Mutating a helical minibinder against a viral tail assembly chaperone

The target was a tail assembly chaperone from a prokaryotic dsDNA virus, possibly one domain of it: MANKKRGFIDLQIGGKKRTLHFSMNFWSEFTEQMNIPLQDIGLAFEKGISLKGIRALIYSALLANDQEQGNVIDYTLFSVGTWLDNLDSEKINDIVQTMLESKILGISMSENVKPGKAKPSKAK

The starting design was a three-helix minibinder of 67 residues: SPLEEAIEEFLEMYKSLKDLKDRLALGMRVLEAVFQALANGEPTKEEIAEEIKKALERFKEKIKKSQ

A model of the two together, with the target as the first chain:
Amino acid sequence: MANKKRGFIDLQIGGKKRTLHFSMNFWSEFTEQMNIPLQDIGLAFEKGISLKGIRALIYSALLANDQEQGNVIDYTLFSVGTWLDNLDSEKINDIVQTMLESKILGISMSENVKPGKAKPSKAK
Amino acid sequence: SPLEEAIEEFLEMYKSLKDLKDRLALGMRVLEAVFQALANGEPTKEEIAEEIKKALERFKEKIKKSQ
Repeated sequence: MANKKRGFIDLQIGGKKRTLHFSMNFWSEFTEQMNIPLQDIGLAFEKGISLKGIRALIYSALLANDQEQGNVIDYTLFSVGTWLDNLDSEKINDIVQTMLESKILGISMSENVKPGKAKPSKAK
Repeated sequence: SPLEEAIEEFLEMYKSLKDLKDRLALGMRVLEAVFQALANGEPTKEEIAEEIKKALERFKEKIKKSQ
């Protein structure tokens, strides 16, 4: 609880513990994988849950975390496809919930407050 | 605040769904509303809240029709 990491989830997958991160890097990769503009993301699973869609979701979140951390990328989209056999519906539900909570709960913290006239300078 | 109310309504609806398919569909429609609002400029929290509420209402209509 003290170290709640919004948008992160750890999985035992592909032979080791791996971390998914649902950052904007994730959304960039996922939309490319699904060939759906971000503004039309509601279409991604409109016809139900697809293995191709779940594969893209997990891959994109793995890639986002590993690239942000500078980790070695030892998997491909299709590697992740083979790993799906080891994920049950409960774990997939946890992943989806983490993804949705990362953005939807975070918008209340988004910056849309205009600074006052003499807002203190941002010293570096 | 209107945004916190909209988010609470989303979470309540999300928790009430038993099927992962429905939860994912709801969540993606709410996310779509957020991303669309952000793409149209620098929306206020009230504007984002309104778009979320619209997405929730459309989904509620869809679920009611399927019952």

The site on the target was largely hydrophobic, lined by Trp27, Phe45, Val96, Leu100, Ile104 and Ile107, with Gln39, Asp40 and Glu46 forming a polar rim. The binder laid its second helix along this surface, flanked by the other two. All structures and effects on binding were computed with a model, and none was measured. Each step mutated the best design so far, the reference, and was compared with it.

We began with E32G. In the second helix, binder Glu32 lay against target Asp40 and Gly42 and hydrogen-bonded to the Gly42 backbone. The mutation was predicted to be deleterious. Glycine only grazed this stretch, and binder Gln36 lost its hydrogen bond to target Gln39. The glutamate's contacts apparently outweighed any repulsion from Asp40, though glycine may also have loosened the helix.

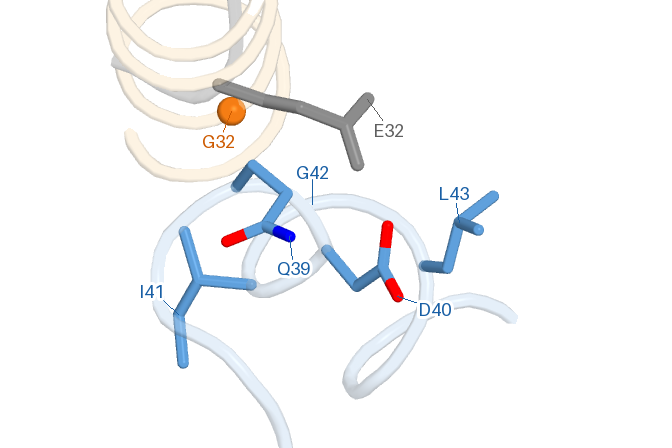
E32G near target Gln39 to Leu43, with the old side chain in gray, the new one in orange and target residues in blue. Only one of the repeated predictions is pictured each time, with dashes for its possible hydrogen bonds; a bond that most other predictions lack is treated as absent in the text.

Next came R29G, one turn away, where binder Arg29 rested on target Gly42 and formed a salt bridge with Glu46. This too was predicted to be deleterious. Glycine made no lasting contact, which suggested that a long, positive side chain suited this acidic rim.

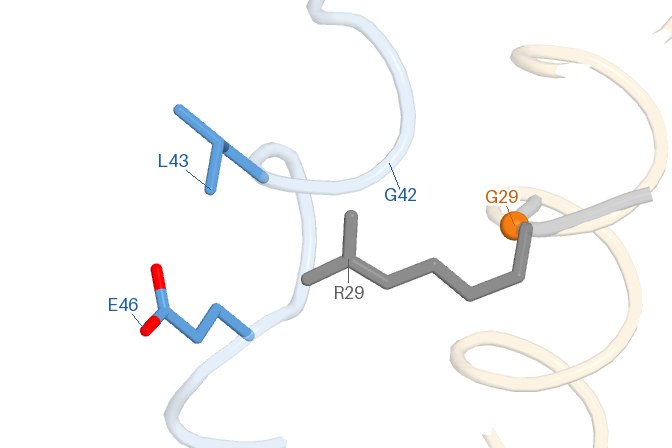
R29G beside target Gly42, Leu43 and Glu46.

The third step combined F10L, E32P and I48V. Binder Phe10 touched target Ile104, Glu32 met the rim around Gly42, and Ile48, in the third helix, touched Ile107. The set was predicted to be strongly deleterious, and the model could not place the binder reliably. A proline disrupting the second helix was a plausible cause, but both other mutations also trimmed hydrophobic contact residues.

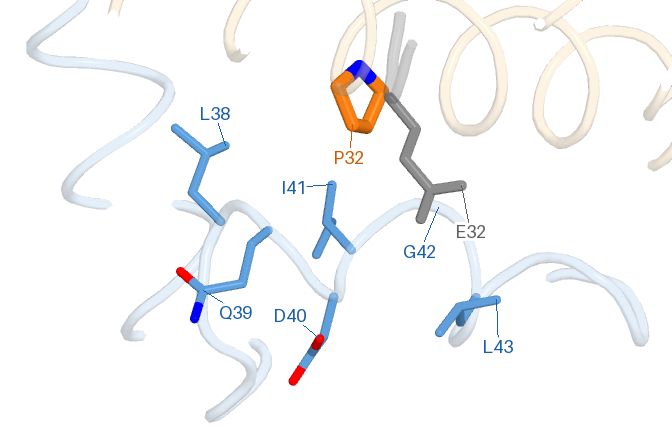
E32P alongside target Leu38 to Leu43.

Then came L11F, A25R and L31I. Binder Leu11 and Ala25 had no steady hold on the target, while Leu31 sat among its Trp27, Leu100, Lys103 and Ile104. Together these were predicted to be beneficial, and the variant became the reference. Phe11 reached from the first helix to target Glu101 and Leu105, Arg25 formed a salt bridge with Glu46, and Ile31 kept the leucine's partners. Binder Met28 also gained target Trp27 and Phe30. Enlarging the interface probably helped, although no single mutation could be credited.

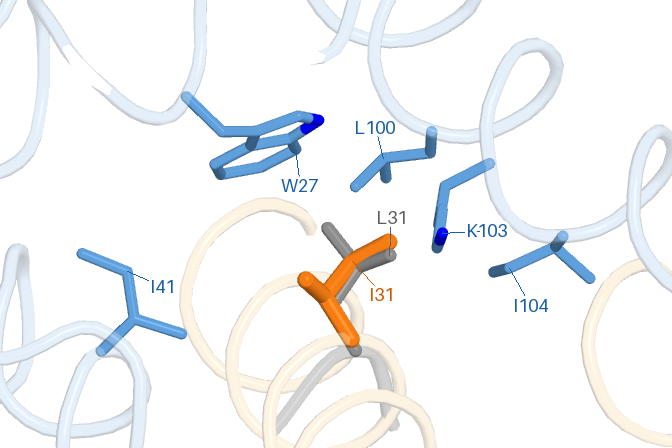
L31I among target Trp27, Ile41, Leu100, Lys103 and Ile104.

On that background we tried R29G, E32S and K45Y. Binder Arg29 still paired with target Glu46, Glu32 hydrogen-bonded to the backbone of Ile41 and Gly42, and Lys45 only brushed Ile107, Ser108 and Glu111. The combination was predicted to be deleterious. Ser32 bonded to the target's Gln39 backbone instead, and Tyr45 found Val113. These contacts seemingly could not repay the lost bonds, including the salt bridge from position 29.

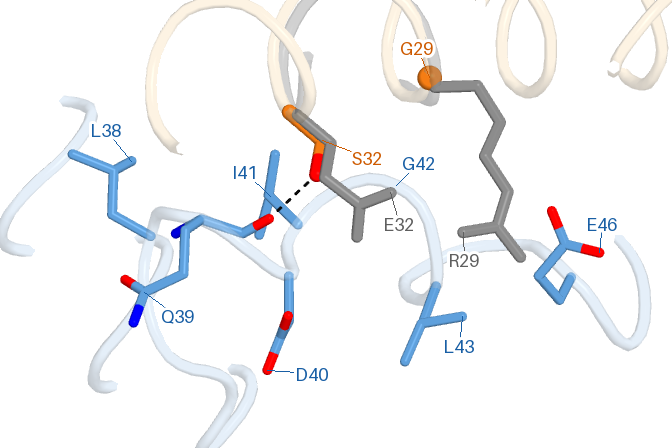
E32S and R29G near target Leu38 to Leu43 and Glu46.

The following step made K15N, R29S and E32S. Binder Lys15 had no regular partner, while Arg29 and Glu32 held the target's rim as before. Again the effect was predicted to be deleterious. Asn15 stayed clear, Ser29 scarcely reached target Gly42, and Ser32 shifted to Gln39 and Ile41. As in the previous step, binder Arg25 packed less against target Glu46. Short side chains seemed a poor match for this rim.

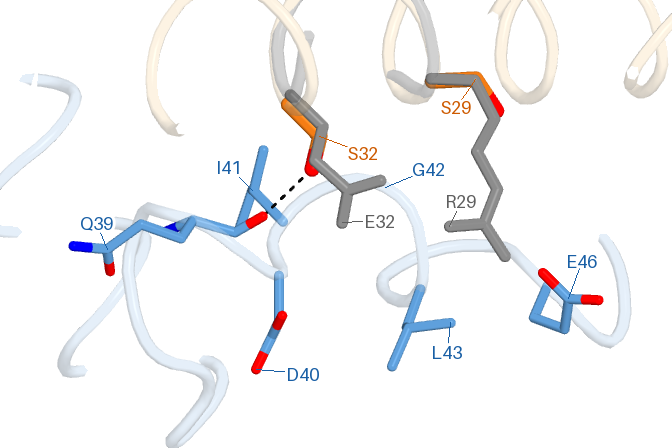
E32S and R29S near target Gln39 to Leu43 and Glu46.

We turned to F11L, R25E and M28Q. Binder Phe11 covered target Glu101 and Leu105, Arg25 paired with Glu46, and Met28 nestled among Trp27, Phe30, Ile41, Phe45 and Met99. This trio was predicted to be severely deleterious, with no trustworthy binding arrangement. The starting design had managed with leucine at 11, so suspicion fell mainly on a negative charge facing target Glu46 and a polar amide in a greasy pocket.

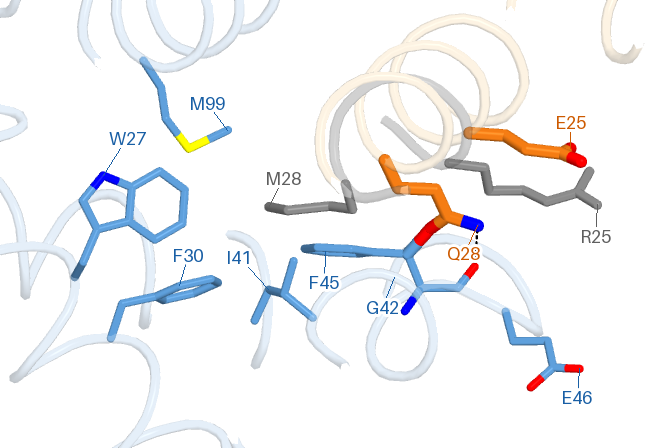
M28Q and R25E with target Trp27, Phe30, Phe45, Glu46 and Met99.

K21Y, L24V and P43L followed. Binder Lys21 lay on target Gly48 and Ile49, Leu24 on Phe45, Ile49 and Val96, and Pro43, in a loop, just grazed Val113. The variant was predicted to be deleterious. Tyr21 and Leu43 gained hydrogen bonds to the backbone of target Glu46 and Lys114, respectively, and Val24 kept the leucine's partners. However, binder Met28 lost target Phe30 and Met99, and binder Arg23 lost its hydrogen bond to Asn93. Looser central packing may have outweighed the gains at the edges.

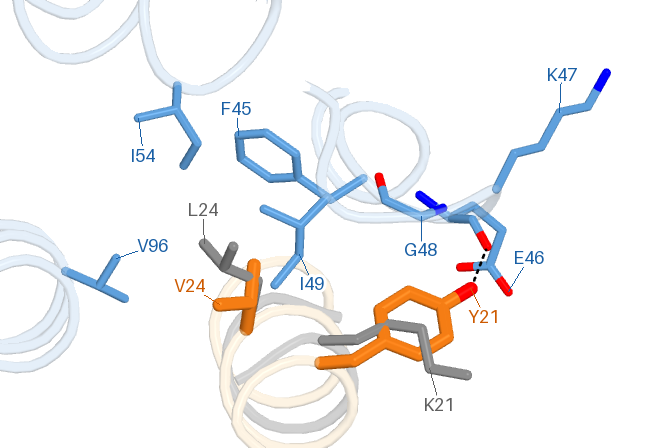
L24V and K21Y near target Phe45 to Ile49, Ile54 and Val96.

P43D then changed that loop proline alone, with its light touch on target Val113. It was predicted to be deleterious, even though Asp43 formed both a salt bridge and a backbone hydrogen bond with target Lys114. Elsewhere, binder Arg25 and Ile48 lost packing against target Glu46 and Ile107. Exposed salt bridges are often worth little, and the proline may have helped shape the loop.

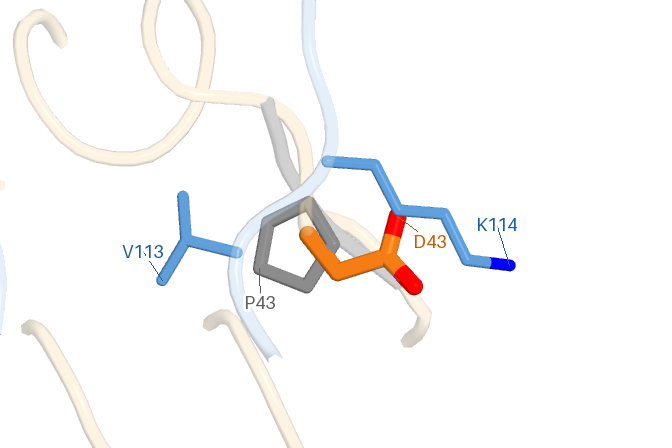
P43D next to target Val113 and Lys114.

Next were F11N, L24Y and F35W. Binder Phe11 rested on target Glu101 and Leu105, Leu24 on Phe45, Ile49 and Val96, and Phe35 on Met24, Trp27, Leu38 and Lys103. Their joint effect was predicted to be strongly deleterious, and no dependable pose emerged. The larger rings may have crowded occupied pockets while asparagine gave up a hydrophobic contact, but these effects could not be separated.

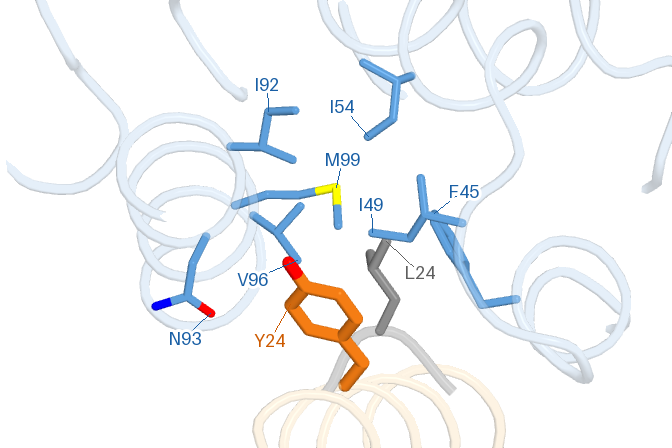
L24Y among target Phe45, Ile49, Ile92, Val96 and Met99.

Another step brought R23I, R25L and Q36R. Binder Arg23 hydrogen-bonded to target Asn93, Arg25 paired with Glu46, and Gln36 bonded to the Gln39 backbone. These mutations were predicted to be deleterious. Arg36 kept its backbone bond and added a salt bridge to target Asp40, but Ile23 and Leu25 could not replace the arginines' polar bonds, and binder Ile31 slipped off target Ile104. The new charge pair apparently did not cover those losses.

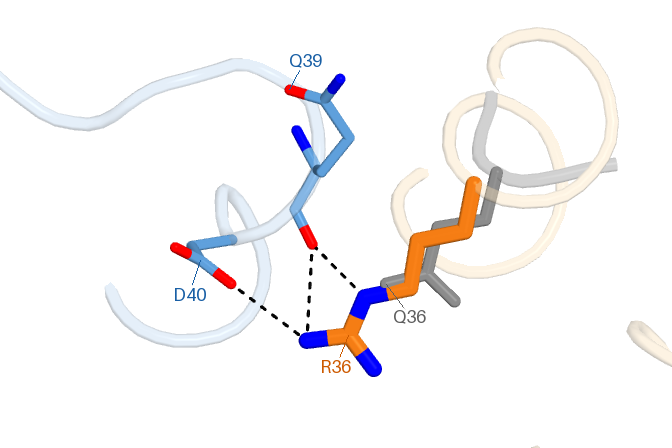
Q36R beside target Gln39 and Asp40.

Then came V34I, in the second helix, where binder Val34 touched target Lys103 and Ile107. This mutation was predicted to be beneficial and was carried into a new reference. Ile34 lay against target Ile104 and Ile107, binder Leu38 also reached Ile107, and binder Pro43 and Lys45 formed backbone hydrogen bonds with target Lys114. The bond from binder Arg23 to target Asn93 disappeared. One extra carbon probably filled the hydrophobic patch better and settled the nearby loop.

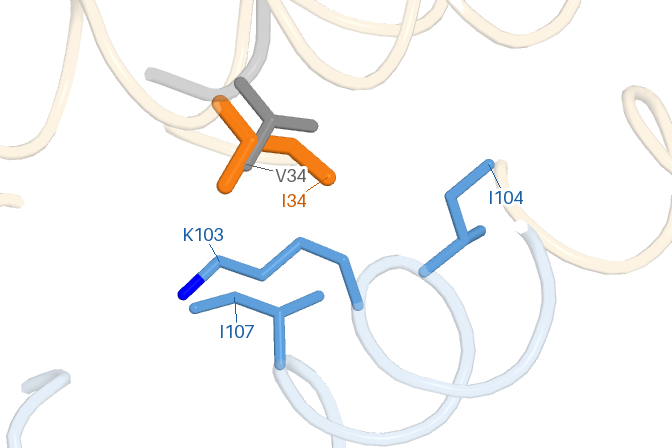
V34I with target Lys103, Ile104 and Ile107.

From there we made L3Y, M28I and I34M. Binder Leu3 contacted target Ile107 and Ser108, Met28 touched Trp27, Phe30, Phe45 and Met99, and Ile34 sat on Ile104 and Ile107. The result was predicted to be markedly deleterious. Tyr3 bonded to the target's Ile104 backbone and Met34 kept the same partners, but Ile28 no longer reached Phe30 or Met99, and binder Arg25 lost its salt bridge. A shorter, branched residue may have fitted the pocket poorly, although the other mutations could have contributed.

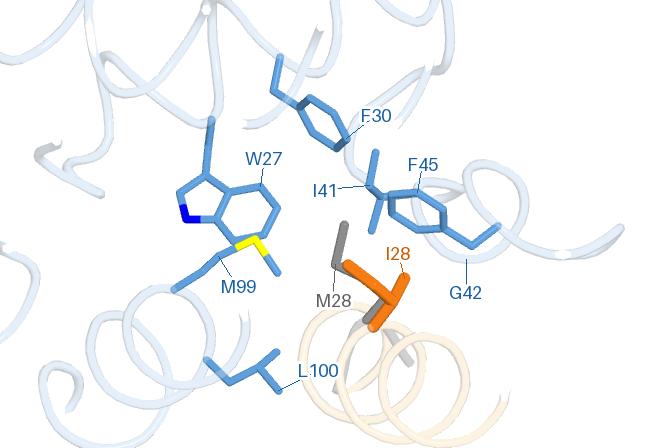
M28I among target Trp27, Phe30, Ile41, Phe45 and Met99.

A39E altered the end of the second helix, where binder Ala39 had no persistent contact. It was predicted to be neutral, and the reference stayed. Glu39 leaned on target Gln39, a contact that was probably too peripheral to matter.

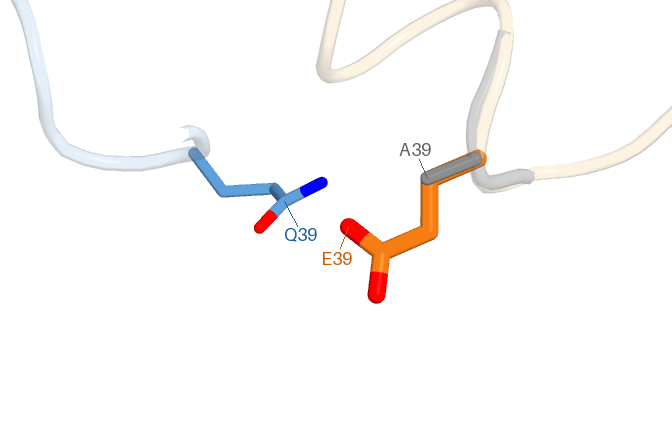
A39E next to target Gln39.

We then tested L20Q, I34T and P43V. Binder Leu20 packed against target Ile49, Asn93 and Val96, Ile34 against Ile104 and Ile107, and Pro43 shared a backbone hydrogen bond with Lys114. This set was predicted to be highly deleterious. Gln20 bonded to target Asn93 but gave up Ile49 and Val96, Thr34 kept only Ile107, and Val43 lost the backbone bond. Making two hydrophobic positions polar likely cost more than a new hydrogen bond could return.

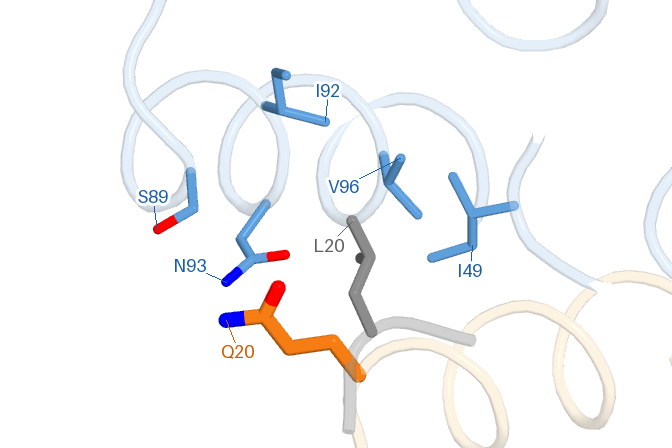
L20Q near target Ile49, Ile92, Asn93 and Val96.

F10Y, E32F and E42Y came next. Binder Phe10 touched target Ile104, Glu32 bonded to the backbone of Ile41 and Gly42, and Glu42, in the loop, formed a salt bridge with Lys114. The three were predicted to be severely deleterious, leaving the binder's position uncertain. With no reliable contacts to inspect, the loss of both glutamates' polar bonds was only one possible explanation.

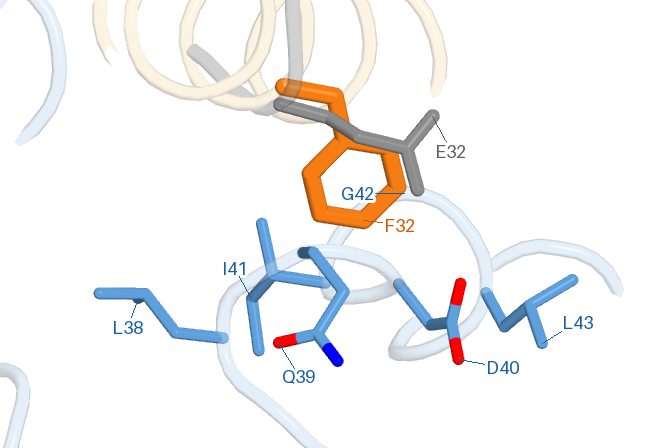
E32F near target Leu38 to Leu43, with the variant overlaid on the reference's pose.

M28W changed only binder Met28, in its pocket of target Trp27, Phe30, Phe45 and Met99. The substitution was predicted to be strongly deleterious. Trp28 touched much of the pocket, but binder Leu20 lost target Ile49 and Val96, and binder Tyr14 moved from Leu100 to Gln97 and Glu101. The bulky, rigid ring seemed to lever the binder out of position where flexible methionine had fitted.

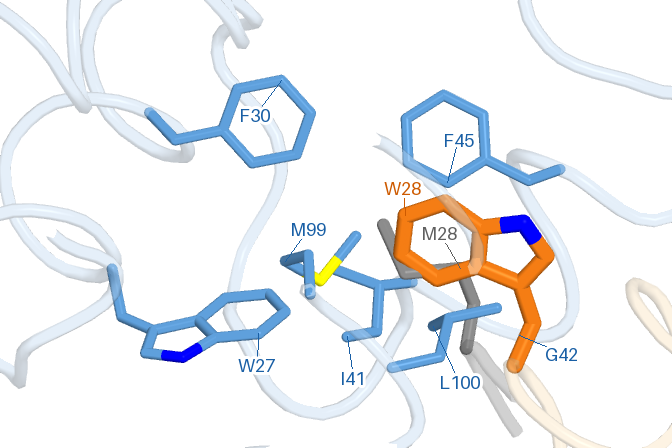
M28W among target Trp27, Phe30, Phe45, Met99 and Leu100.

E47A lay in the third helix, where binder Glu47 made no sustained contact with the target. Its effect was predicted to be neutral, and it was not kept. Alanine made none either, consistent with a position outside the interface.

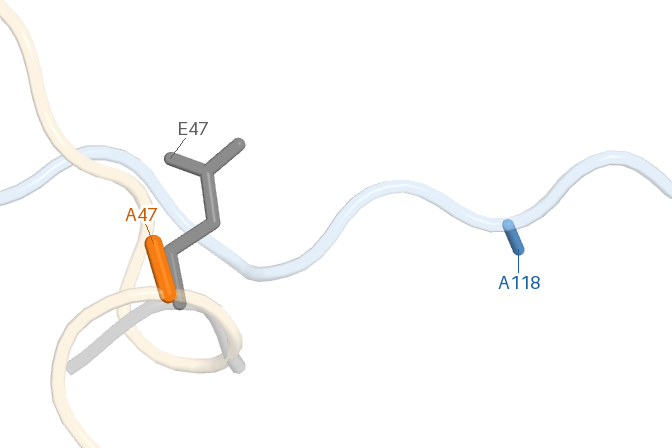
E47A with target Ala118.

The best design overall carried L11F, A25R, L31I and V34I. It had a confidently modelled interface and was predicted to bind far better than the start: SPLEEAIEEFFEMYKSLKDLKDRLRLGMRVIEAIFQALANGEPTKEEIAEEIKKALERFKEKIKKSQ

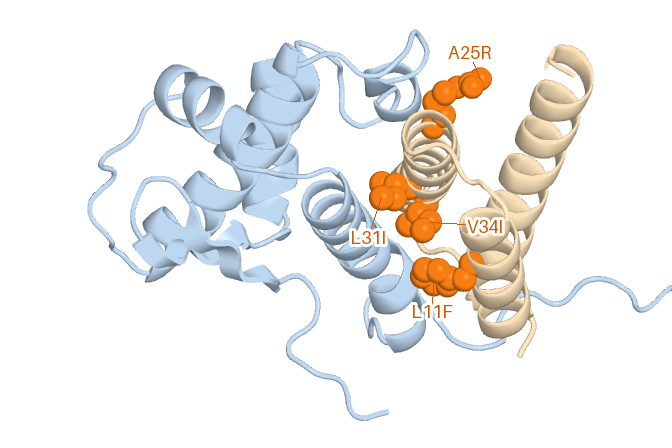
The final complex, with the target in pale blue, the binder in pale orange and the side chains that differ from the start as orange spheres.

For this target, the predictions favored a continuous hydrophobic face with closely fitted side chains. At its center, binder Met28 filled the pocket at target Trp27, Phe30, Phe45 and Met99, and single mutations supported both methionine there and isoleucine at 34, against target Ile104 and Ile107. Around them, binder Leu20 and Leu24 covered target Ile49 and Val96, Ile31 and Phe35 met Trp27 and Lys103, and Phe10 and Phe11 reached Ile104 and Leu105. Evidence for these came only from combined mutations.

At the rim, the predictions favored long polar side chains: binder Arg25 and Arg29 facing target Glu46, and binder Glu32 reaching the backbone of Ile41 and Gly42. Proline was preferred at 43, while 39 and 47 tolerated the changes tried. They argued against shortening the rim residues, putting polar groups on the hydrophobic face, forcing a large ring into the central pocket, or trading established packing for an extra bond at the edge.